Designing a minibinder against a YbhB/YbcL family protein

The target is a YbhB/YbcL family Raf kinase inhibitor-like protein from Haloarculaceae: MRRRRLLMTGGAAFFTGISGCARTSGQSAANFNASSPAFSTNSELPTRFTCDGAGVSPPLVVENIPKPTAALAVAVEYDRGVINEPVLWTLWNVPTQNRIPADIPRTATVDSLDGARQGRRPGQPPGYNPPCPPAGKVYEHRFQVHALSEELTLKGGATHDTARDAIGNNVLASSRITVTYTRSAKTTEQE

The starting minibinder is: QSIEENKAFLREILRKYGDDEEVLAEDLKELIEKYIEDPNFDIDDFLHNYPIFEEEYEEYIKQ

Structure prediction before any mutation:
């Protein structure tokens, strides 16, 4: 009897009773939102923000910052299926403002953001490290924005890994934008 | 390429550039030394993070 017997009218009533789910933890996380005017979540990262383009940080927009937020932070990771994902960018002690501009300078301290601080990858200056997967590899990259309960004392120029750990100890809310990037063999050869 | 062959590449980078701070800053050198001892070292991860070595790795594996 695969035809036409609808049996589960009571199932809909059960789901309406779960309004508490939307009211509790999801309400806090769902209200805090990060996005980019330059790309959408689940899209490919525009080449401007990658090693095949200018390699500058993308602009970010932040909405519904929780009232007790002392500062914002950004962490960019890529997913290789392990517990400690590699970190491409950390920026912290950003003022609680709705916009983080593109092309943050590669400095330990960012004067245009009221002395916000950036981590670094060993051997490179502080700031944004553009996604640059080996040709033929597809990695998910996560641009995460965090609302922090307090400003961090961590000095700019710390490693991104150290900064991610410090950020993670102080998070009130988070929002992420997930993108992919694949390098073409033709783009690589034109260099 | 095996993990041991990929670690041999890292040792070659240390030999070749160990005195060139423009290529191997002190903390990058220390990180590479840690990778050589890492039983889970992943060359694709290293090249993603340090693409300046991608061309050299391609030449290395042709040998």
């Amino acid at each position: 009897m695969r035809r036409r017997r609808l049996l589960m009218t009571g199932g809909a009533a059960f789901f309406t009773g779960i309004s508490g789910c939307a009211r509790t933890s999801g309400q806090s996380a769902a209200n805090f939102n990060a996005s980019s005017p330059a790309f959408s979540t689940n899209s490919e990262l525009p080449t401007r923000f990658t090693c095949d383009g200018a390699g500058v940080s993308p602009p970010l927009v932040v909405e519904n910052i929780p009232k007790p937020t002392a500062a914002l932070a950004v962490a960019v990771e890529y997913d290789r299926g392990v517990i400690n994902e590699p970190v491409l960018w950390t920026l912290w002690n950003v003022p609680t403002q709705n916009r983080i501009p593109a092309d943050i300078p590669r400095t330990a301290t960012v004067d245009s953001l009221d002395g916000a601080r950036q981590g670094r990858r060993p051997g490179q200056p502080p700031g944004y490290n553009p996604p640059c997967p080996p040709a033929g590899k597809v990695y998910e990259h996560r641009f995460q924005v965090h609302a922090l309960s307090e400003e961090l004392t961590l000095k700019g120029g710390a490693t991104h890994d150290t900064a991610r750990d410090a950020i993670g100890n102080n998070v009130l809310a988070s929002s992420r934008i997930t993108v992919t990037y694949t390098r073409s063999a033709k783009t690589t050869e034109q260099e | 390429q095996s993990i041991e062959e990929n670690k041999a590449f890292l040792r070659e980078i240390l030999r070749k550039y160990g005195d060139d701070e423009e290529v191997l800053a002190e903390d990058l050198k220390e990180l590479i030394e840690k990778y050589i001892e890492d039983p889970n070292f992943d060359i694709d991860d290293f090249l993603h993070n340090y693409p300046i070595f991608e061309e050299e790795y391609e030449e290395y594996i042709k040998q």

Every structure here is computed, and every verdict on binding is a prediction drawn from a modelled interface rather than a measurement.

What does Y50D do in a loop of the starting binder, which has no reliable placement on the target? Predicted affinity falls. The mutant cannot be placed with confidence either, so no contacts explain the result, and the starting design remains the baseline.

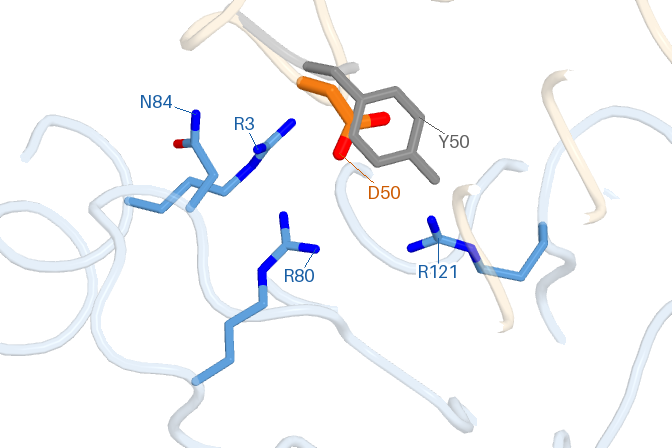
Y50D near target R3, R80, N84 and R121, with the old binder overlaid on the new pose, the old side chain gray, the new one orange and target residues blue. These views use one predicted model apiece and draw its polar contacts as dashes; some don't hold up in repeat predictions, and the text doesn't count them.

How do the helix edits D27N, L47K and E54A fare alongside the loop edit Y50F? Together they are predicted to be deleterious. The binder loses negative charge and gains a lysine, but with its position still uncertain, the cause is unknown.

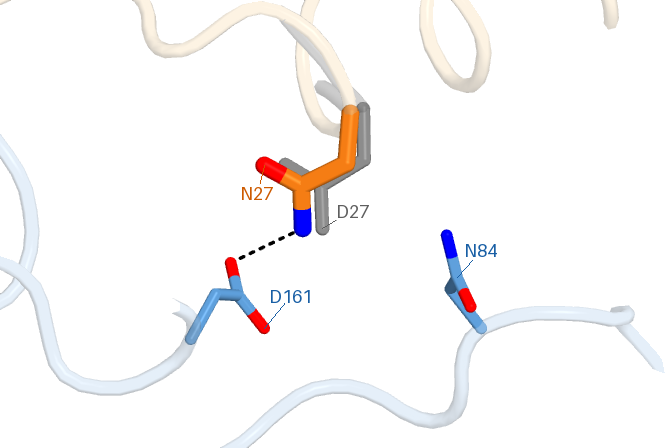
D27N near target N84 and D161, with the old binder overlaid on the new pose.

What follows from D42S in a loop and N49R in helix 3? This pair is predicted to impair binding. Again, there is no dependable interface to interpret.

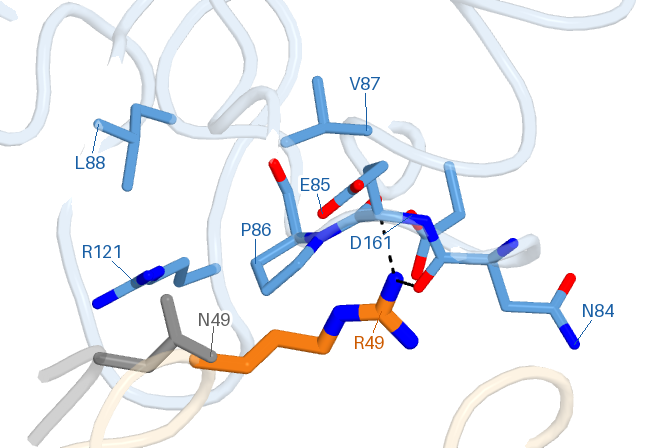
N49R with target N84, E85, P86, V87, L88, R121 and D161.

What if D44R reverses a charge in helix 3 while E54S removes one in helix 4? Predicted affinity drops, and the binding mode stays unresolved. The baseline is still the starting design.

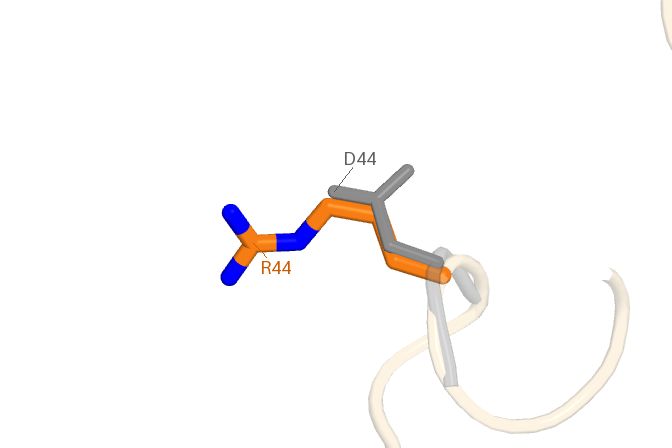
D44R, with the old binder overlaid on the new pose and no target residue close enough to draw.

How does N49F, which replaces a small amide in helix 3 with an aromatic ring, affect the design? The modelled interface improves, and this mutant becomes the baseline. The binder now takes a defined position, with F49 lying against target Y78, P86, V87, L88 and R121 and its backbone hydrogen bonding to target Q124. This largely nonpolar patch probably suits a phenyl ring better than asparagine or arginine.

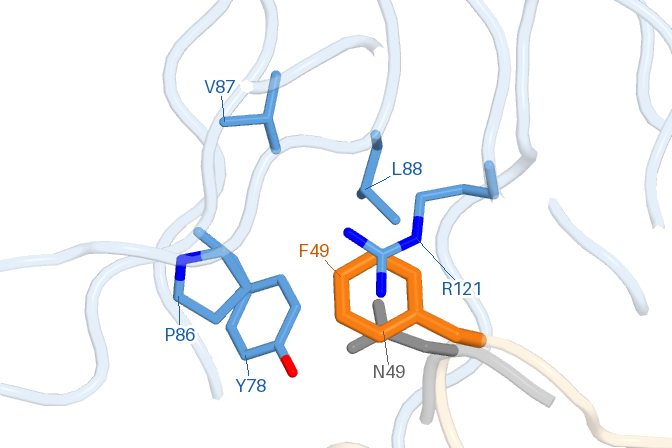
N49F with target Y78, P86, V87, L88 and R121.

What comes of E12Y with H48Y? Binder E12, in helix 1, has no lasting target contact, while H48, in helix 3, rests against target Y78, C132, P133 and H141 and hydrogen bonds to the C132 backbone. Predicted affinity rises, and both edits are kept.

Binder Y48 retains that backbone bond, adds a hydrogen bond to target H141 and extends its packing to target L88, P131 and Y139. Elsewhere, binder Y50 gains packing against target P122, while binder D42, P51 and E54 loosen or lose their contacts with target R80, C132 and R183, respectively. The longer reach of Y48 is the likely benefit, although this mutant does not separate the edits.

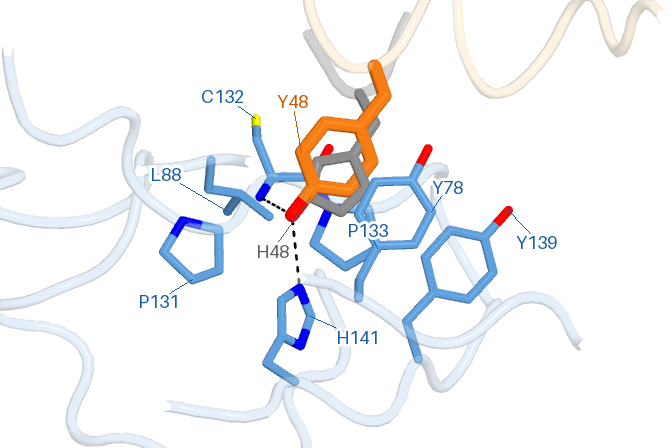
H48Y with target Y78, L88, P131, C132, P133, Y139 and H141.

How does the baseline respond to L28D, D44E, Y50D and E54Y? Binder L28 grazes target P122 and G123, and D44 touches target P134 and forms a salt bridge with K137. Binder Y50 lies against target P122 and Q124, hydrogen bonding to the P122 backbone, and E54 sits near the similarly charged target E191. Predicted affinity falls sharply, and the edits are dropped. No reliable placement survives. Carboxylates beside the nonpolar ring of P122 may be costly, though no edit can be singled out.

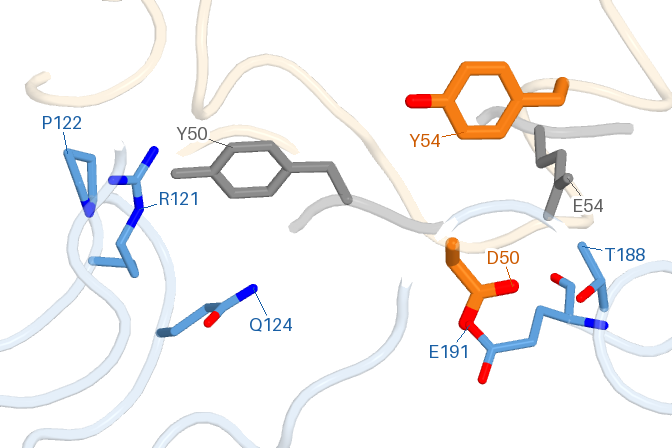
Y50D and E54Y overlaid on the earlier pose, with target R121, P122, Q124, T188 and E191.

What about N6D, Y48H, F49Y and E54Y together? Binder N6 makes no regular contact, Y48 and F49 cover the patch around target Y78 and L88, and E54 neighbours target E191. The combination is predicted to be strongly deleterious and is not kept. The binder's position becomes uncertain, perhaps because shrinking one ring and adding a hydroxyl to the next disturbs their shared fit.

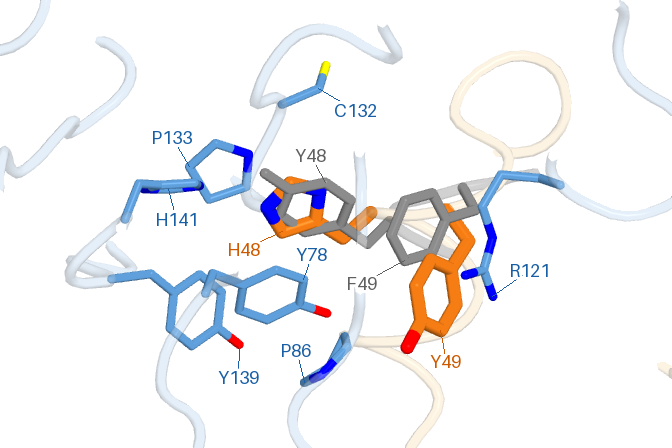
Y48H and F49Y with target Y78, P86, R121, C132, P133, Y139 and H141.

What do A25P, L31F, N40Q and D42E bring? Binder L31, in helix 2, touches target P122. In the binder's loops, A25 brushes target G123, and N40 and D42 only just reach target R80. The modelled interface improves greatly, and all four edits enter the baseline.

Binder Q40 now lies along target V82 and N84 and hydrogen bonds to the backbone of I83 and N84, while binder E42 packs against target R80. Binder P25 and F31 keep their predecessors' partners, though D44 and Y50 stop packing against target P134 and P122, respectively. N40Q and D42E each add a methylene while preserving the end group, which plausibly brings this target loop within reach.

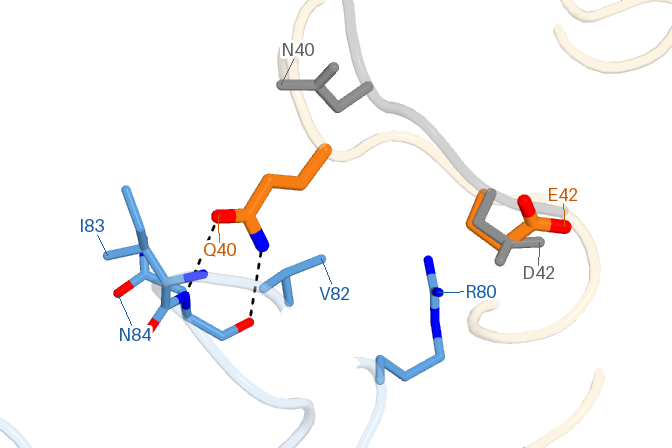
N40Q and D42E with target R80, V82, I83 and N84.

What happens with L28I, Q40K, E42R and F49K? Binder L28 contacts target P122, Q40 and E42 engage the target loop from R80 to N84, and F49 occupies the nonpolar patch. Predicted affinity falls steeply, so the baseline stands. The mutant has no trustworthy pose. Plausible causes include a positive charge facing target R80 and another replacing the buried ring.

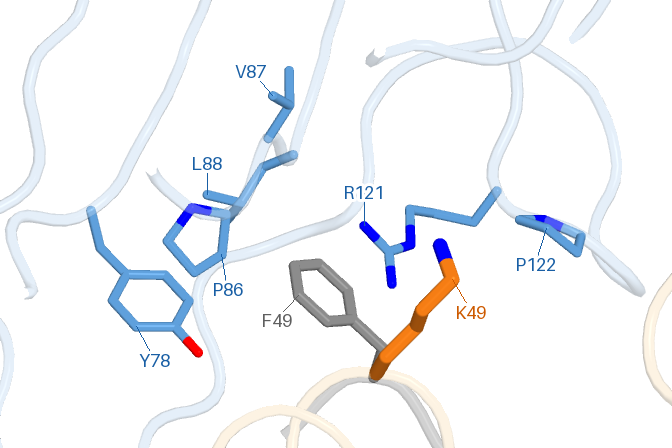
F49K overlaid on the earlier pose, with target Y78, P86, V87, L88, R121 and P122.

What is the effect of Y50I alone, given that binder Y50 hydrogen bonds to the target P122 backbone and leans on Q124? It is predicted to impair binding severely and is discarded. The model no longer settles on a pose. Isoleucine is hydrophobic but has neither ring nor hydroxyl, suggesting that nonpolar bulk is insufficient here.

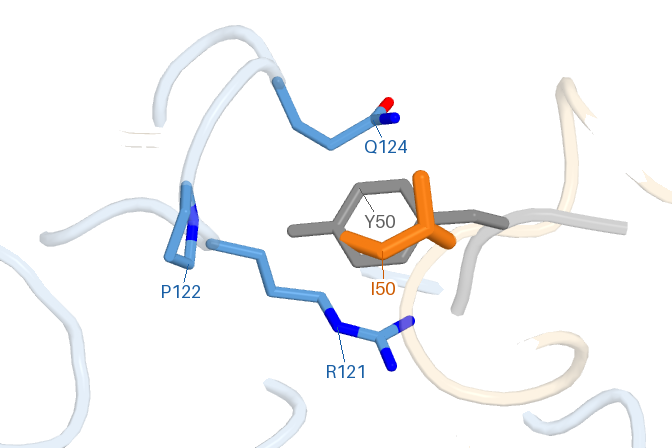
Y50I with target R121, P122 and Q124.

And Y50S, at the same contact with target P122 and Q124? Predicted affinity again falls far, and tyrosine stays. This mutant also lacks a defined placement. Serine offers a hydroxyl, but is probably too short to deliver it to the target backbone or replace the ring's packing.

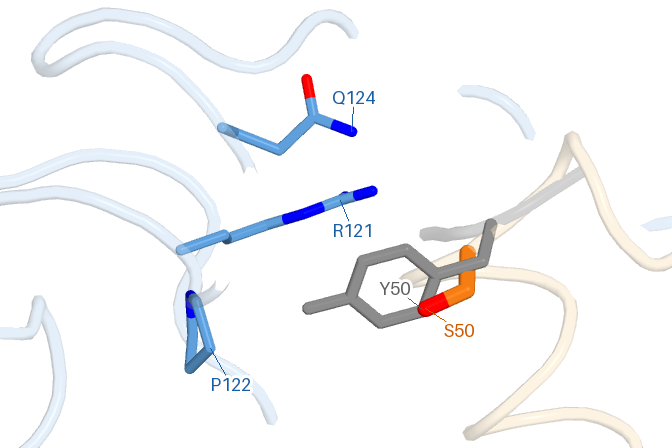
Y50S with target R121, P122 and Q124.

How does D27W play out in helix 2? Binder D27 forms a salt bridge with target R120, touches P122 and hydrogen bonds to the G123 backbone. The edit is predicted to be highly deleterious and is left behind. The binder cannot be positioned reliably, likely because tryptophan removes the charge pairing and crowds a site suited to a small carboxylate.

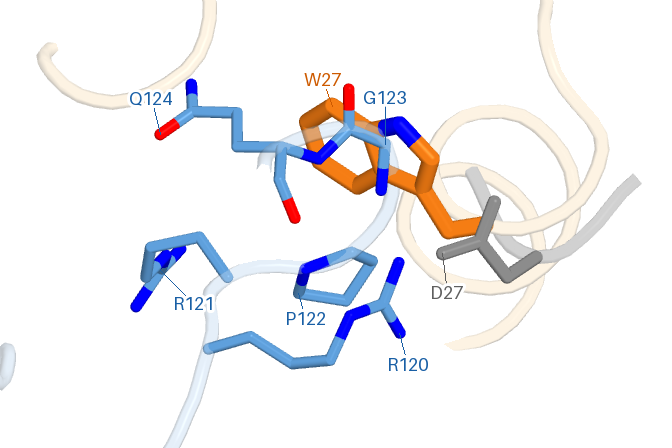
D27W overlaid on the earlier pose, with target R120 through Q124.

What does F49Q do where the binder's ring meets target Y78, P86, V87, L88 and R121? The modelled interface deteriorates markedly, and phenylalanine is retained.

The binder shifts. Its Q49 touches target G81, V82 and P86, hydrogen bonds to the V82 and I83 backbone, and bonds through its own backbone to target Y78 and R121. Binder F31, F41 and E42 gain contacts with target I83, V82 and K137, respectively, but D27 loses its hold on target R120, P122 and G123. The new interactions apparently cannot repay the loss of the buried ring and the arrangement it supports.

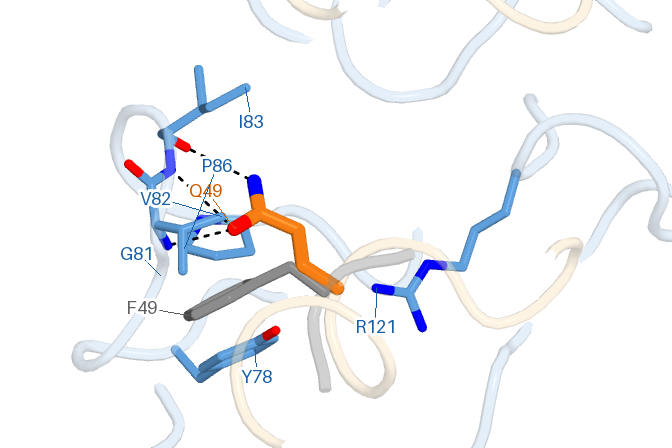
F49Q with target Y78, G81, V82, I83, P86 and R121, the old binder overlaid on the new pose.

What changes with F31V, where binder F31 rests on target P122? Predicted affinity falls substantially, leaving the baseline unchanged. Valine still touches P122, but binder Q40 loses its packing against target V82 and N84 and its bond to the N84 backbone. The larger side chain may therefore brace the binder so that another part of the interface can engage.

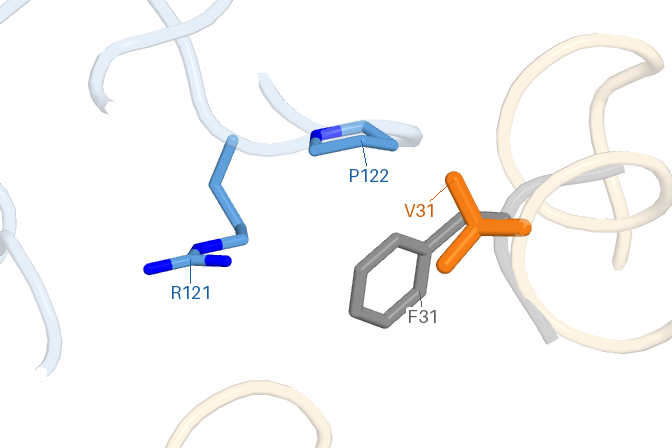
F31V with target R121 and P122.

How does E42A fare, with binder E42 lying against target R80? It is predicted to impair binding greatly and is not adopted. Alanine only skims R80, and binder Q40 loses the same contacts with target V82 and N84. A long acidic side chain beside the arginine seems to help hold the binder loop in place.

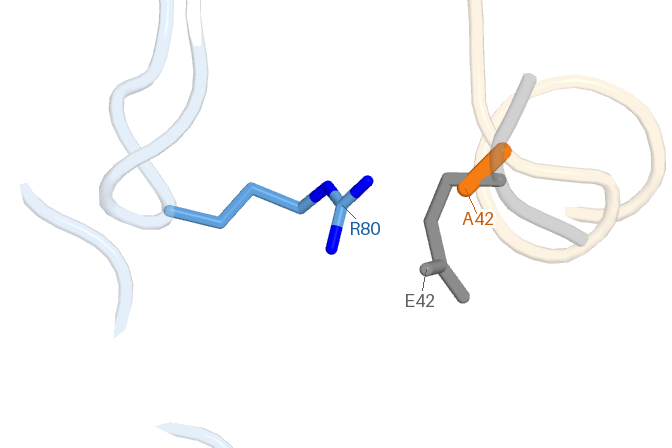
E42A with target R80.

What results from the conservative edits K29R, F31L, Q40N and E42D? Binder K29 has no consistent partner, F31 meets target P122, and Q40 and E42 meet the target loop from R80 to N84. The modelled interface deteriorates sharply, and the set is rejected. No dependable pose remains. Three edits restore smaller starting residues, which fits the idea that reach matters even when chemistry is similar, although K29R could also contribute.

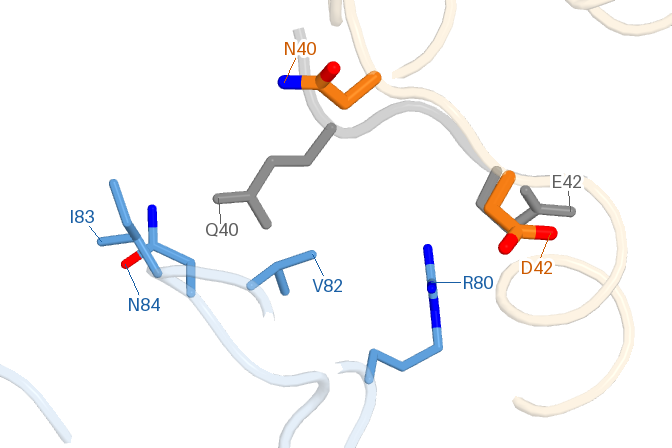
Q40N and E42D overlaid on the earlier pose, with target R80, V82, I83 and N84.

What if Q40N is paired with Y48H? Binder Q40 hydrogen bonds to the backbone of target I83 and N84, and Y48 fills the site around target C132 and H141. Predicted affinity drops a long way, and neither edit is kept. Binder N40 merely brushes target R80. Binder H48 keeps its bond to the C132 backbone but loses the H141 hydrogen bond and the packing against target L88, P131 and Y139, while F49 slips off target V87. Both shorter side chains probably contribute, in unknown proportions.

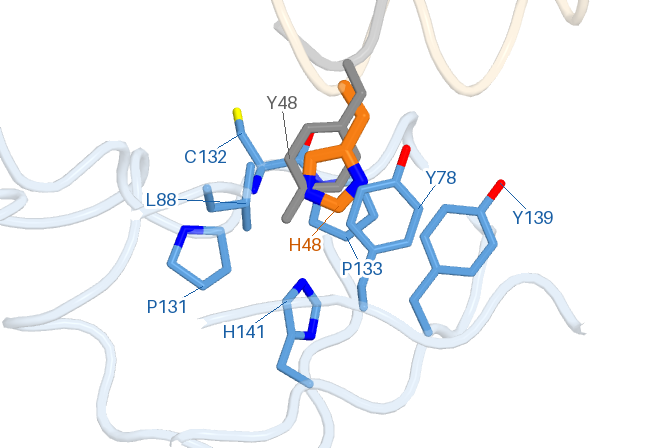
Y48H with target Y78, L88, P131, C132, P133, Y139 and H141.

The best design overall carries E12Y, A25P, L31F, N40Q, D42E, H48Y and N49F, with a confidently modelled interface and predicted binding far better than at the start: QSIEENKAFLRYILRKYGDDEEVLPEDLKEFIEKYIEDPQFEIDDFLYFYPIFEEEYEEYIKQ

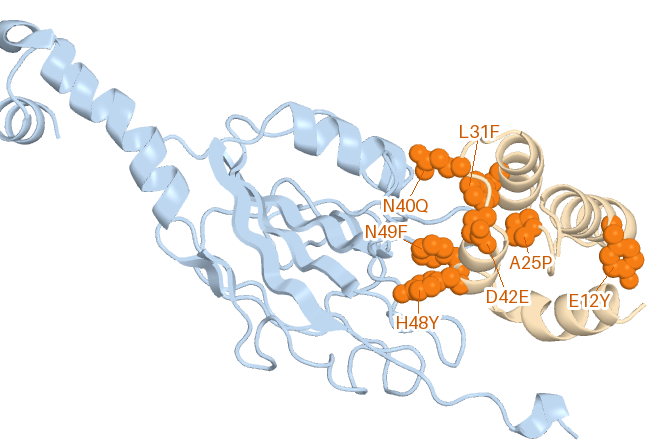
The final complex, with the target pale blue, the binder pale orange and side chains that differ from the start as orange spheres.

Against this target, the predictions favor an aromatic run at binder positions 48 to 50. Phenylalanine at 49 covers the patch around target Y78, P86 and L88. Tyrosine at 48 packs beside it and hydrogen bonds to target C132 and H141, and tyrosine at 50 reaches the target P122 backbone.

Around this core, they favor aspartate at binder position 27 to pair with target R120, a large hydrophobic residue at 31 against target P122, and glutamine at 40 and glutamate at 42 to reach the target loop from R80 to N84. Binder D44, D45 and E54 form modelled salt bridges with target K137, R80 and K186, respectively, though none is tested alone.

The predictions argue against polar replacements at 49, nonaromatic residues at 50, tryptophan at 27 and shortening at 31 or 42. On the less direct evidence of combined edits, they also discourage smaller side chains at 40 and 48, and positive charges facing the target's basic residues.